User: The target is a PadR family transcriptional regulator from a candidate division WOR-3 bacterium.

Target sequence: MRDLENSYICFYNICAMRRRCGRFYHEMEGMGLKPGFILEGLILKLLAQEPMHGYEIFTRIEEYFSEIPSFRGLVMRGVGYRILRMMEEFGLIASEWDVSVGPARRVYKITEDGLKTLEAFINSLNTLKMTLEKILSFLNQEV

Starting nanobody, numbered sequentially along the chain: DVQLQASGGGSVQAGGSLRLSCVASQNIFSFMMMGWYRQVPGSQRERVALITGNIVIYAGSVEGRFTISRDNAKNSIYLQMNNLKPEDSAVYYCRAFDFDFYWGQGTQVTVSS

Folding the sequences together gives this model.
């Protein structure tokens, strides 16, 4: 049971220690689709809608992509928090401590530079989508 | 251990140009983010230009005059600074992130009127 699930996850490019999965992951990077850049764009989109805690950000991303096997493990929480720190250090997001309920947690919010980055990210993905559609149209032409 | 080596600073008259270089000790394709910052004495470091993937962001004060670029084969990023103004005078730093943060050493840019 668990070996089949691990093979399934490995098949969808989740585990670097399973060398076959790493090939698909590296091919995504060759196309400029590093998981970190995808995660950055998704974080920016959520925070453009409303400020939220880091835990909530990652939970929402995991739930939204839960039925897409190739996106399982897109959010590794340790990596995700390092990316949040990077985004704050580069000024794409800002944070404040929220001490109102339970343990103190950081609330993140998007900045003006973050909104510019999100817009550019969406534009880049739309261009890639259009390019892929045109390539597929050519490839699907009758011989 | 990542090292960033910044160079290309100097003195120039207003309206002139300079090109800063930052050479990394490792493949810069591995960085999620790289950028240029500047600092005048008594102030915090100011973000000047940022590159993340194929996305470039400039500070409003330099947009249209400065251009950040990347050469993966040389493990380098550059900052082309055109139409320089006295207020561009600062120590310029490069920065990178690959799940840890790195700073280059500063290079002084001085613009005289």
């Amino acid at each position: 049971m668990r070996d089949l699930e691990n093979s399934y996850i490995c098949f969808y490019n989740i585990c670097a220690m399973r060398r076959r999965c790493g090939r698909f992951y590296h091919e995504m990077e060759g196309m400029g689709l590093k998981p970190g850049f995808i995660l950055e764009g998704l974080i920016l989109k959520l925070l453009a809608q409303e400020p939220m805690h880091g835990y909530e950000i990652f939970t929402r991303i995991e739930e939204y992509f839960s039925e897409i096997p190739s996106f399982r493990g897109l959010v590794m929480r340790g990596v995700g928090y390092r990316i949040l720190r990077m985004m704050e250090e580069f000024g794409l997001i800002a944070s404040e401590w929220d001490v109102s309920v339970g343990p103190a947690r950081r609330v993140y919010k998007i900045t003006e530079d973050g909104l510019k980055t999100l817009e550019a990210f969406i534009n880049s993905l739309n261009t890639l989508k259009m390019t892929l559609e045109k390539i597929l149209s050519f490839l699907n032409q009758e011989v | 251990d990542v090292q960033l080596q910044a160079s290309g600073g100097g003195s120039v008259q207003a309206g002139g140009s300079l090109r800063l270089s930052c050479v990394a000790s490792q493949n810069i394709f591995s960085f999620m983010m790289m950028g240029w910052y500047r600092q005048v004495p008594g102030s915090q470091r100011e973000r000047v230009a940022l590159i993340t993937g194929n996305i470039v962001i400039y500070a409003g004060s330099v947009e249209g005059r400065f251009t950040i670029s990347r050469d993966n084969a040389k493990n380098s990023i550059y900052l082309q600074m055109n139409n320089l103004k006295p207020e561009d005078s600062a120590v310029y730093y490069c920065r990178a992130f690959d799940f840890d943060f790195y700073w280059g050493q500063g290079t002084q840019v001085t613009v005289s009127s």

Model: All structures and binding effects here are inferred by computation rather than measured.

User: The binder's Phe97, in CDR3, rests against target Met86 and Phe90. Would p.Phe97Leu bind better or worse than the starting design?

Model: Worse, by prediction. The variant has no reliably modelled pose, so its contacts are unknown. Leucine is still hydrophobic, but may cover this patch less well than a flat ring.

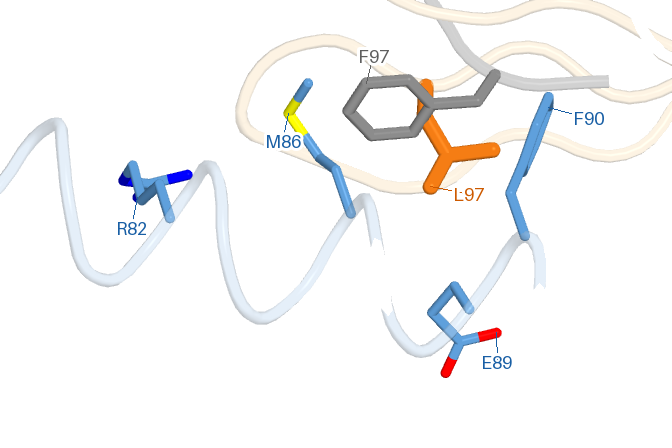
p.Phe97Leu, with the old side chain gray, the new one orange, and target Arg82, Met86, Glu89 and Phe90 blue. Throughout, dashed lines are the polar contacts of just the one model drawn; the text goes by what most predictions agree on, which may be fewer bonds.

User: I'm thinking about p.Met32Phe in CDR1, where the methionine nestles among target Gly36, Phe37, Ile83 and Met86. Worth it?

Model: Probably not; binding is predicted to fall. No dependable pose emerges, but a rigid ring may be too bulky for the space that flexible methionine fills.

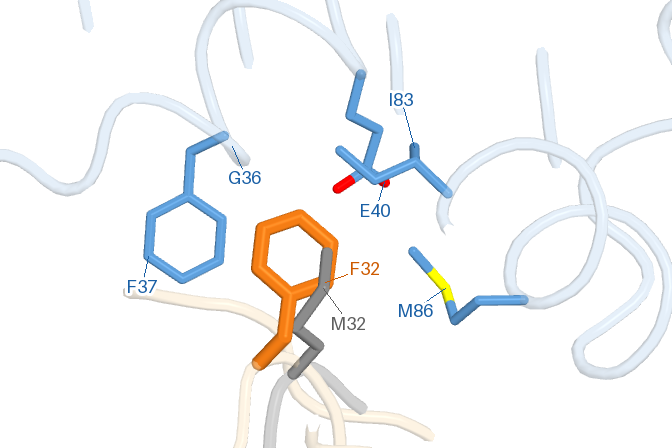
p.Met32Phe beside target Gly36, Phe37, Glu40, Ile83 and Met86.

User: The binder's Phe101, in CDR3, lies against target Arg85, Met86, Glu89 and Phe90. Does p.Phe101Lys sacrifice binding strength?

Model: Yes, predicted strength drops, and the binder's placement becomes uncertain. Lysine could in principle pair with target Glu89, but that probably cannot replace the ring's packing.

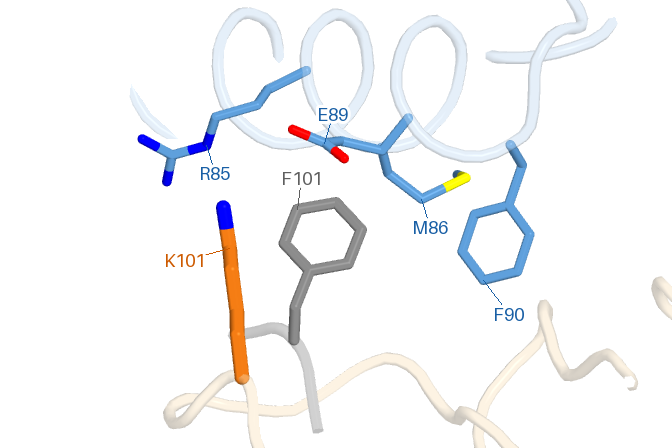
p.Phe101Lys laid onto the earlier design's pose, with target Arg85, Met86, Glu89 and Phe90.

User: Is p.Phe101Thr, replacing that same ring, a stronger binder than the best design so far?

Model: No, it is predicted to be weaker. Its contacts are unresolved, though threonine is probably too short and polar to cover this stretch of target helix.

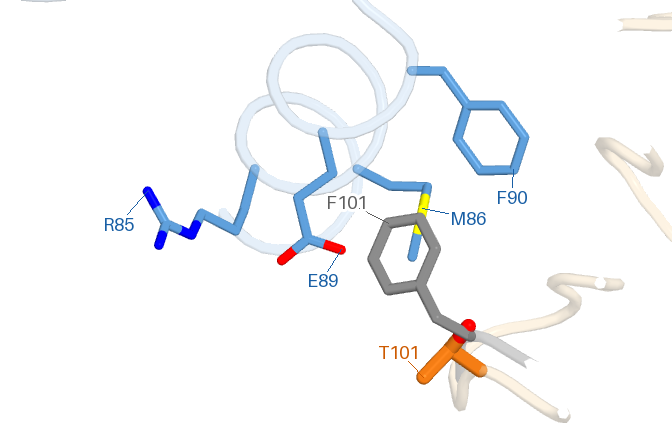
p.Phe101Thr near target Arg85, Met86, Glu89 and Phe90.

User: Back at the binder's Phe97, which touches target Met86 and Phe90, what's the likely effect of p.Phe97Glu?

Model: Likely a loss in binding, without a trustworthy pose. Burying a carboxylate against hydrophobic residues is costly, and nearby target Glu89 may repel it.

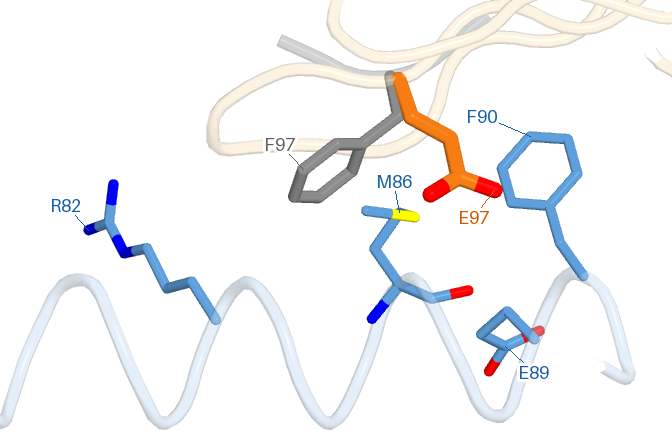
p.Phe97Glu superimposed on the earlier design's pose, with target Arg82, Met86, Glu89 and Phe90.

User: The binder's Gly53, in CDR2, just grazes target Phe37. What does p.Gly53Ser do to affinity?

Model: It reduces predicted affinity and leaves the pose unsettled. So faint a contact explains little; the loop may need glycine's backbone freedom, or lack room for a side chain.

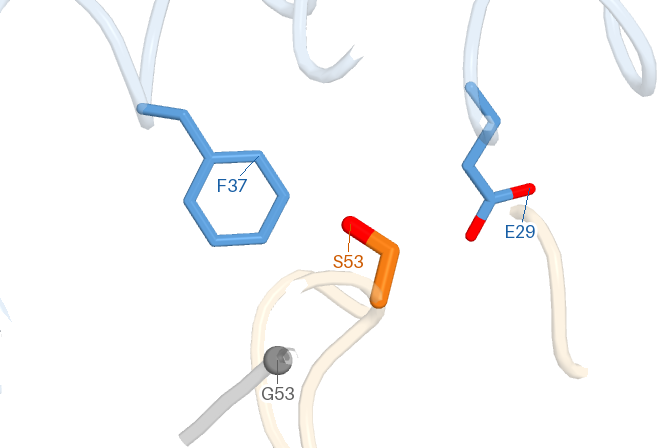
p.Gly53Ser with target Glu29 and Phe37.

User: Would p.Phe101Ile, replacing the ring along target Arg85, Met86, Glu89 and Phe90, bind better or worse than the best design so far?

Model: Worse, in the prediction, and no clear arrangement emerges. Hydrophobicity alone seems insufficient here, perhaps because branched isoleucine lacks a broad, flat face.

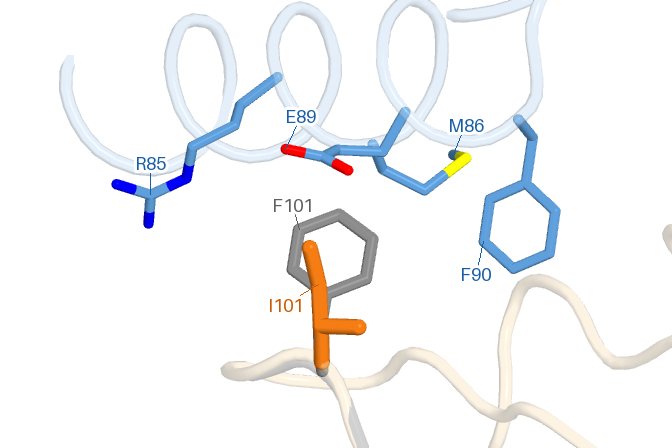
p.Phe101Ile placed on the earlier design's pose, with target Arg85, Met86, Glu89 and Phe90.

User: How about p.Phe101Tyr at the same spot? Worth it?

Model: Not for binding; no change is expected. Tyrosine still sits against target Met86, Glu89 and Phe90 and hydrogen-bonds to the Met86 backbone, while the Arg85 contact drops out. Together, the substitutions here suggest that the aromatic ring is what matters. The starting sequence remains the best design so far.

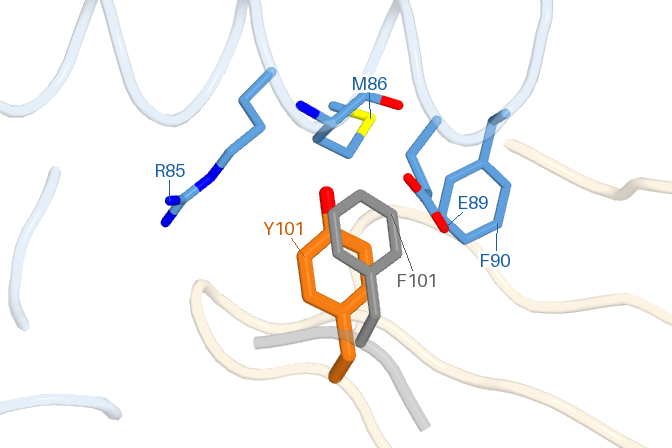
p.Phe101Tyr alongside target Arg85, Met86, Glu89 and Phe90.

User: The binder's Thr52, in CDR2, hydrogen-bonds to target Glu40. Does p.Thr52Tyr sacrifice binding strength?

Model: Yes, computed strength falls, and the binder cannot be placed with confidence. Tyrosine carries its hydroxyl much farther out, so it probably misses that bond and crowds the site.

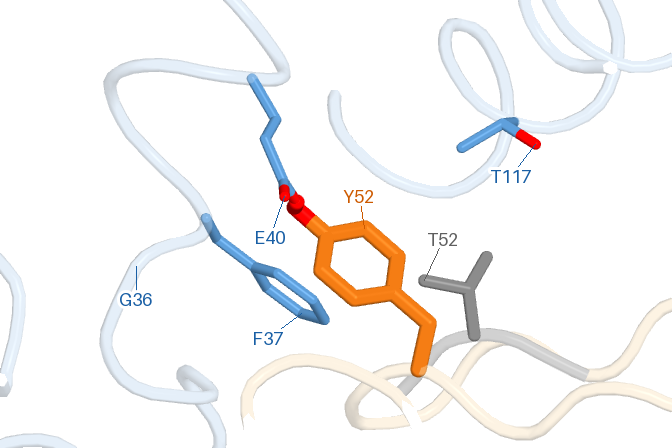
p.Thr52Tyr with target Gly36, Phe37, Glu40 and Thr117.

User: Returning to the binder's Met32, among target Gly36, Phe37, Ile83 and Met86, is p.Met32Leu a stronger binder than the best design so far?

Model: Yes, it is predicted to be stronger, and it is carried forward. Leucine touches the same residues, although binder Arg47 and Phe97 lose their packing against target Phe90. The contacts alone don't explain the gain. Leucine may fill the pocket with less flexibility to lose than methionine and less bulk than phenylalanine.

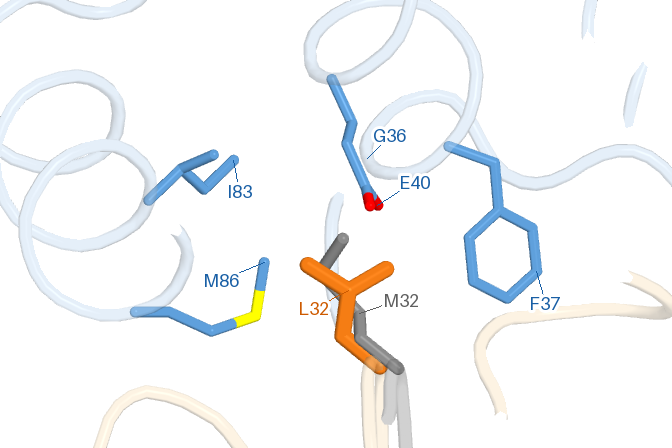
p.Met32Leu among target Gly36, Phe37, Glu40, Ile83 and Met86.

User: In that design, CDR3's Asp100 forms a salt bridge with target Arg82. What's the likely effect of p.Asp100Asn?

Model: Likely a gain in binding, so it is kept alongside p.Met32Leu. Asparagine gives up the salt bridge and only brushes target Arg82, so the contacts don't account for this. Possibly stripping water from aspartate costs more than the bridge repays.

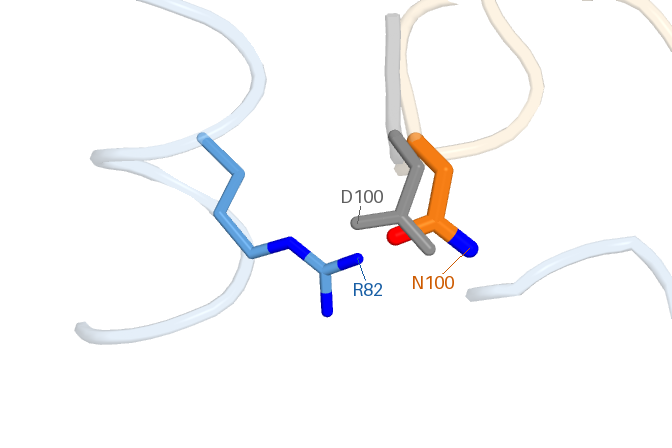
p.Asp100Asn next to target Arg82.

User: The binder's Tyr58, in CDR2, makes glancing contact with target Asp113. What does p.Tyr58Asn do to affinity?

Model: It raises predicted affinity. Asparagine also scarcely reaches Asp113, but binder Ile55 now meets target Phe37, and binder Ile57 meets target Thr117. The smaller residue may let CDR2 settle closer. This substitution is kept too.

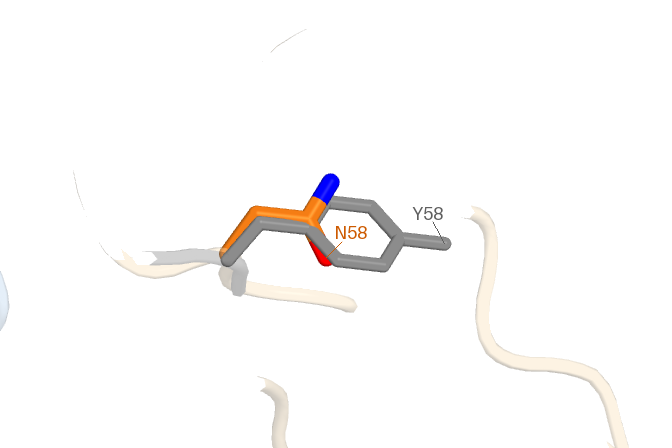
p.Tyr58Asn, with no target residue close enough to be drawn.

User: The binder's Met33, in CDR1, presses against target Met86 and Phe90. Would p.Met33Tyr bind better or worse than the best design so far?

Model: Far worse, by prediction, so methionine stays. There is no reliable pose to inspect, but this hydrophobic site probably cannot accommodate a rigid ring with a polar tip.

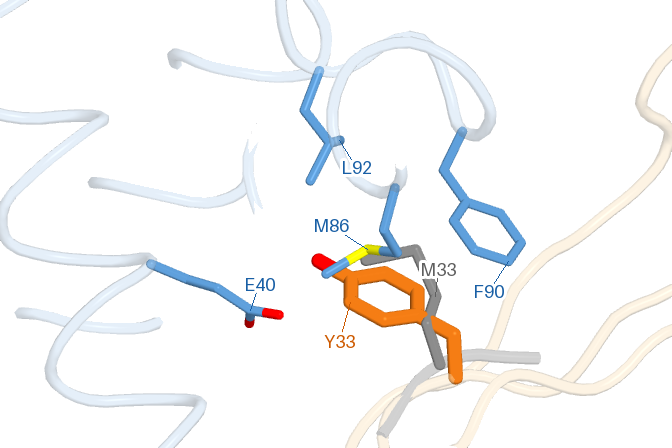
p.Met33Tyr with target Glu40, Met86, Phe90 and Leu92.

User: I'm considering p.Ser30Asn in CDR1, where the serine lightly touches target Lys34. Worth it?

Model: Not for binding; no change is expected, and it is not kept. Asparagine touches Lys34 just as lightly, while binder Ile57 loses its contact with target Thr117. Position 30 probably lies too near the edge for this swap to matter.

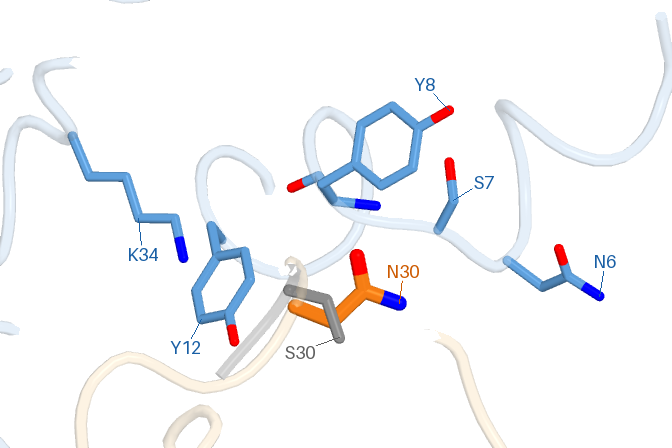
p.Ser30Asn with target Asn6, Ser7, Tyr8, Tyr12 and Lys34.

User: The binder's Tyr102, in CDR3, has no consistent contact with the target. Does p.Tyr102His sacrifice binding strength?

Model: No, predicted strength is preserved, probably because histidine makes no lasting contact either. Binder Phe31 gains a backbone hydrogen bond to target Lys34 without evident benefit, and the substitution is not carried forward.

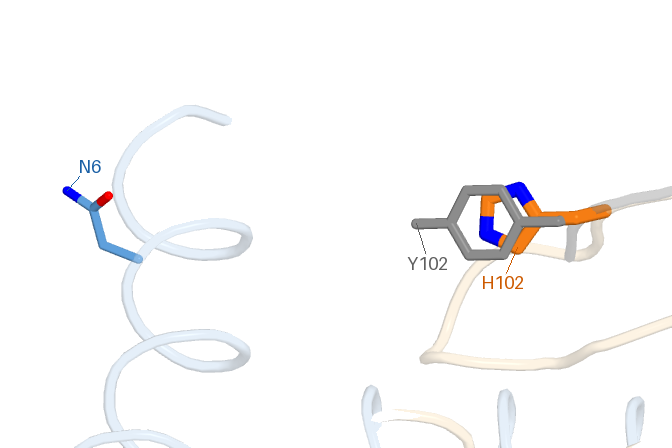
p.Tyr102His with target Asn6.

User: Which design is best overall?

Model: It is p.Met32Leu + p.Tyr58Asn + p.Asp100Asn, which is predicted to bind far better than the start and has a confidently modelled interface.

Its sequence: DVQLQASGGGSVQAGGSLRLSCVASQNIFSFLMMGWYRQVPGSQRERVALITGNIVINAGSVEGRFTISRDNAKNSIYLQMNNLKPEDSAVYYCRAFDFNFYWGQGTQVTVSS

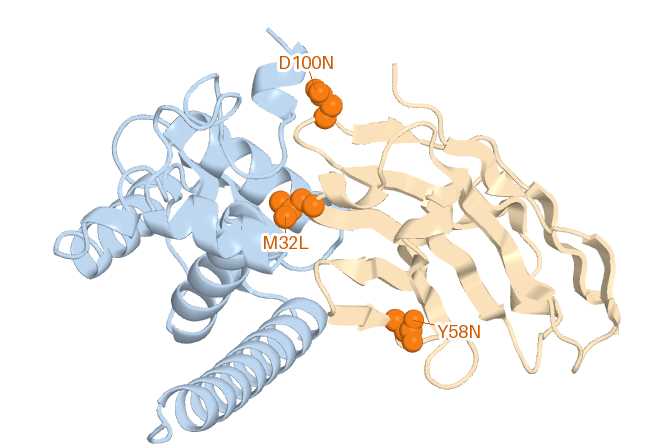
The whole final complex, with the target pale blue, the binder pale orange, and the side chains that differ from the start as orange spheres.

User: What does this target want from a binder?

Model: The predictions favor closely fitted hydrophobic cover around target Ile83, Met86 and Phe90. On the binder, that means leucine at 32, methionine at 33, phenylalanine at 97, and phenylalanine or tyrosine at 101. Binder Phe99 extends the cover to target Val79 and Arg82, while binder Ile55 and Ile57 lie along the target helix around Thr117, though these positions are untested by substitution.

Modelled polar contacts surround this core: binder Thr52 with target Glu40, binder Tyr37 and Arg95 with target Glu89, and binder Arg47 with target Asp113. The predictions also favor keeping the binder's Gly53 and placing asparagine at 58 and 100, even at the cost of a salt bridge. Binder positions 30 and 102 tolerate the substitutions tried.

They disfavor aromatic bulk at binder positions 32, 52 and especially 33, and replacing the rings at 97 or 101 with charged, small or aliphatic side chains.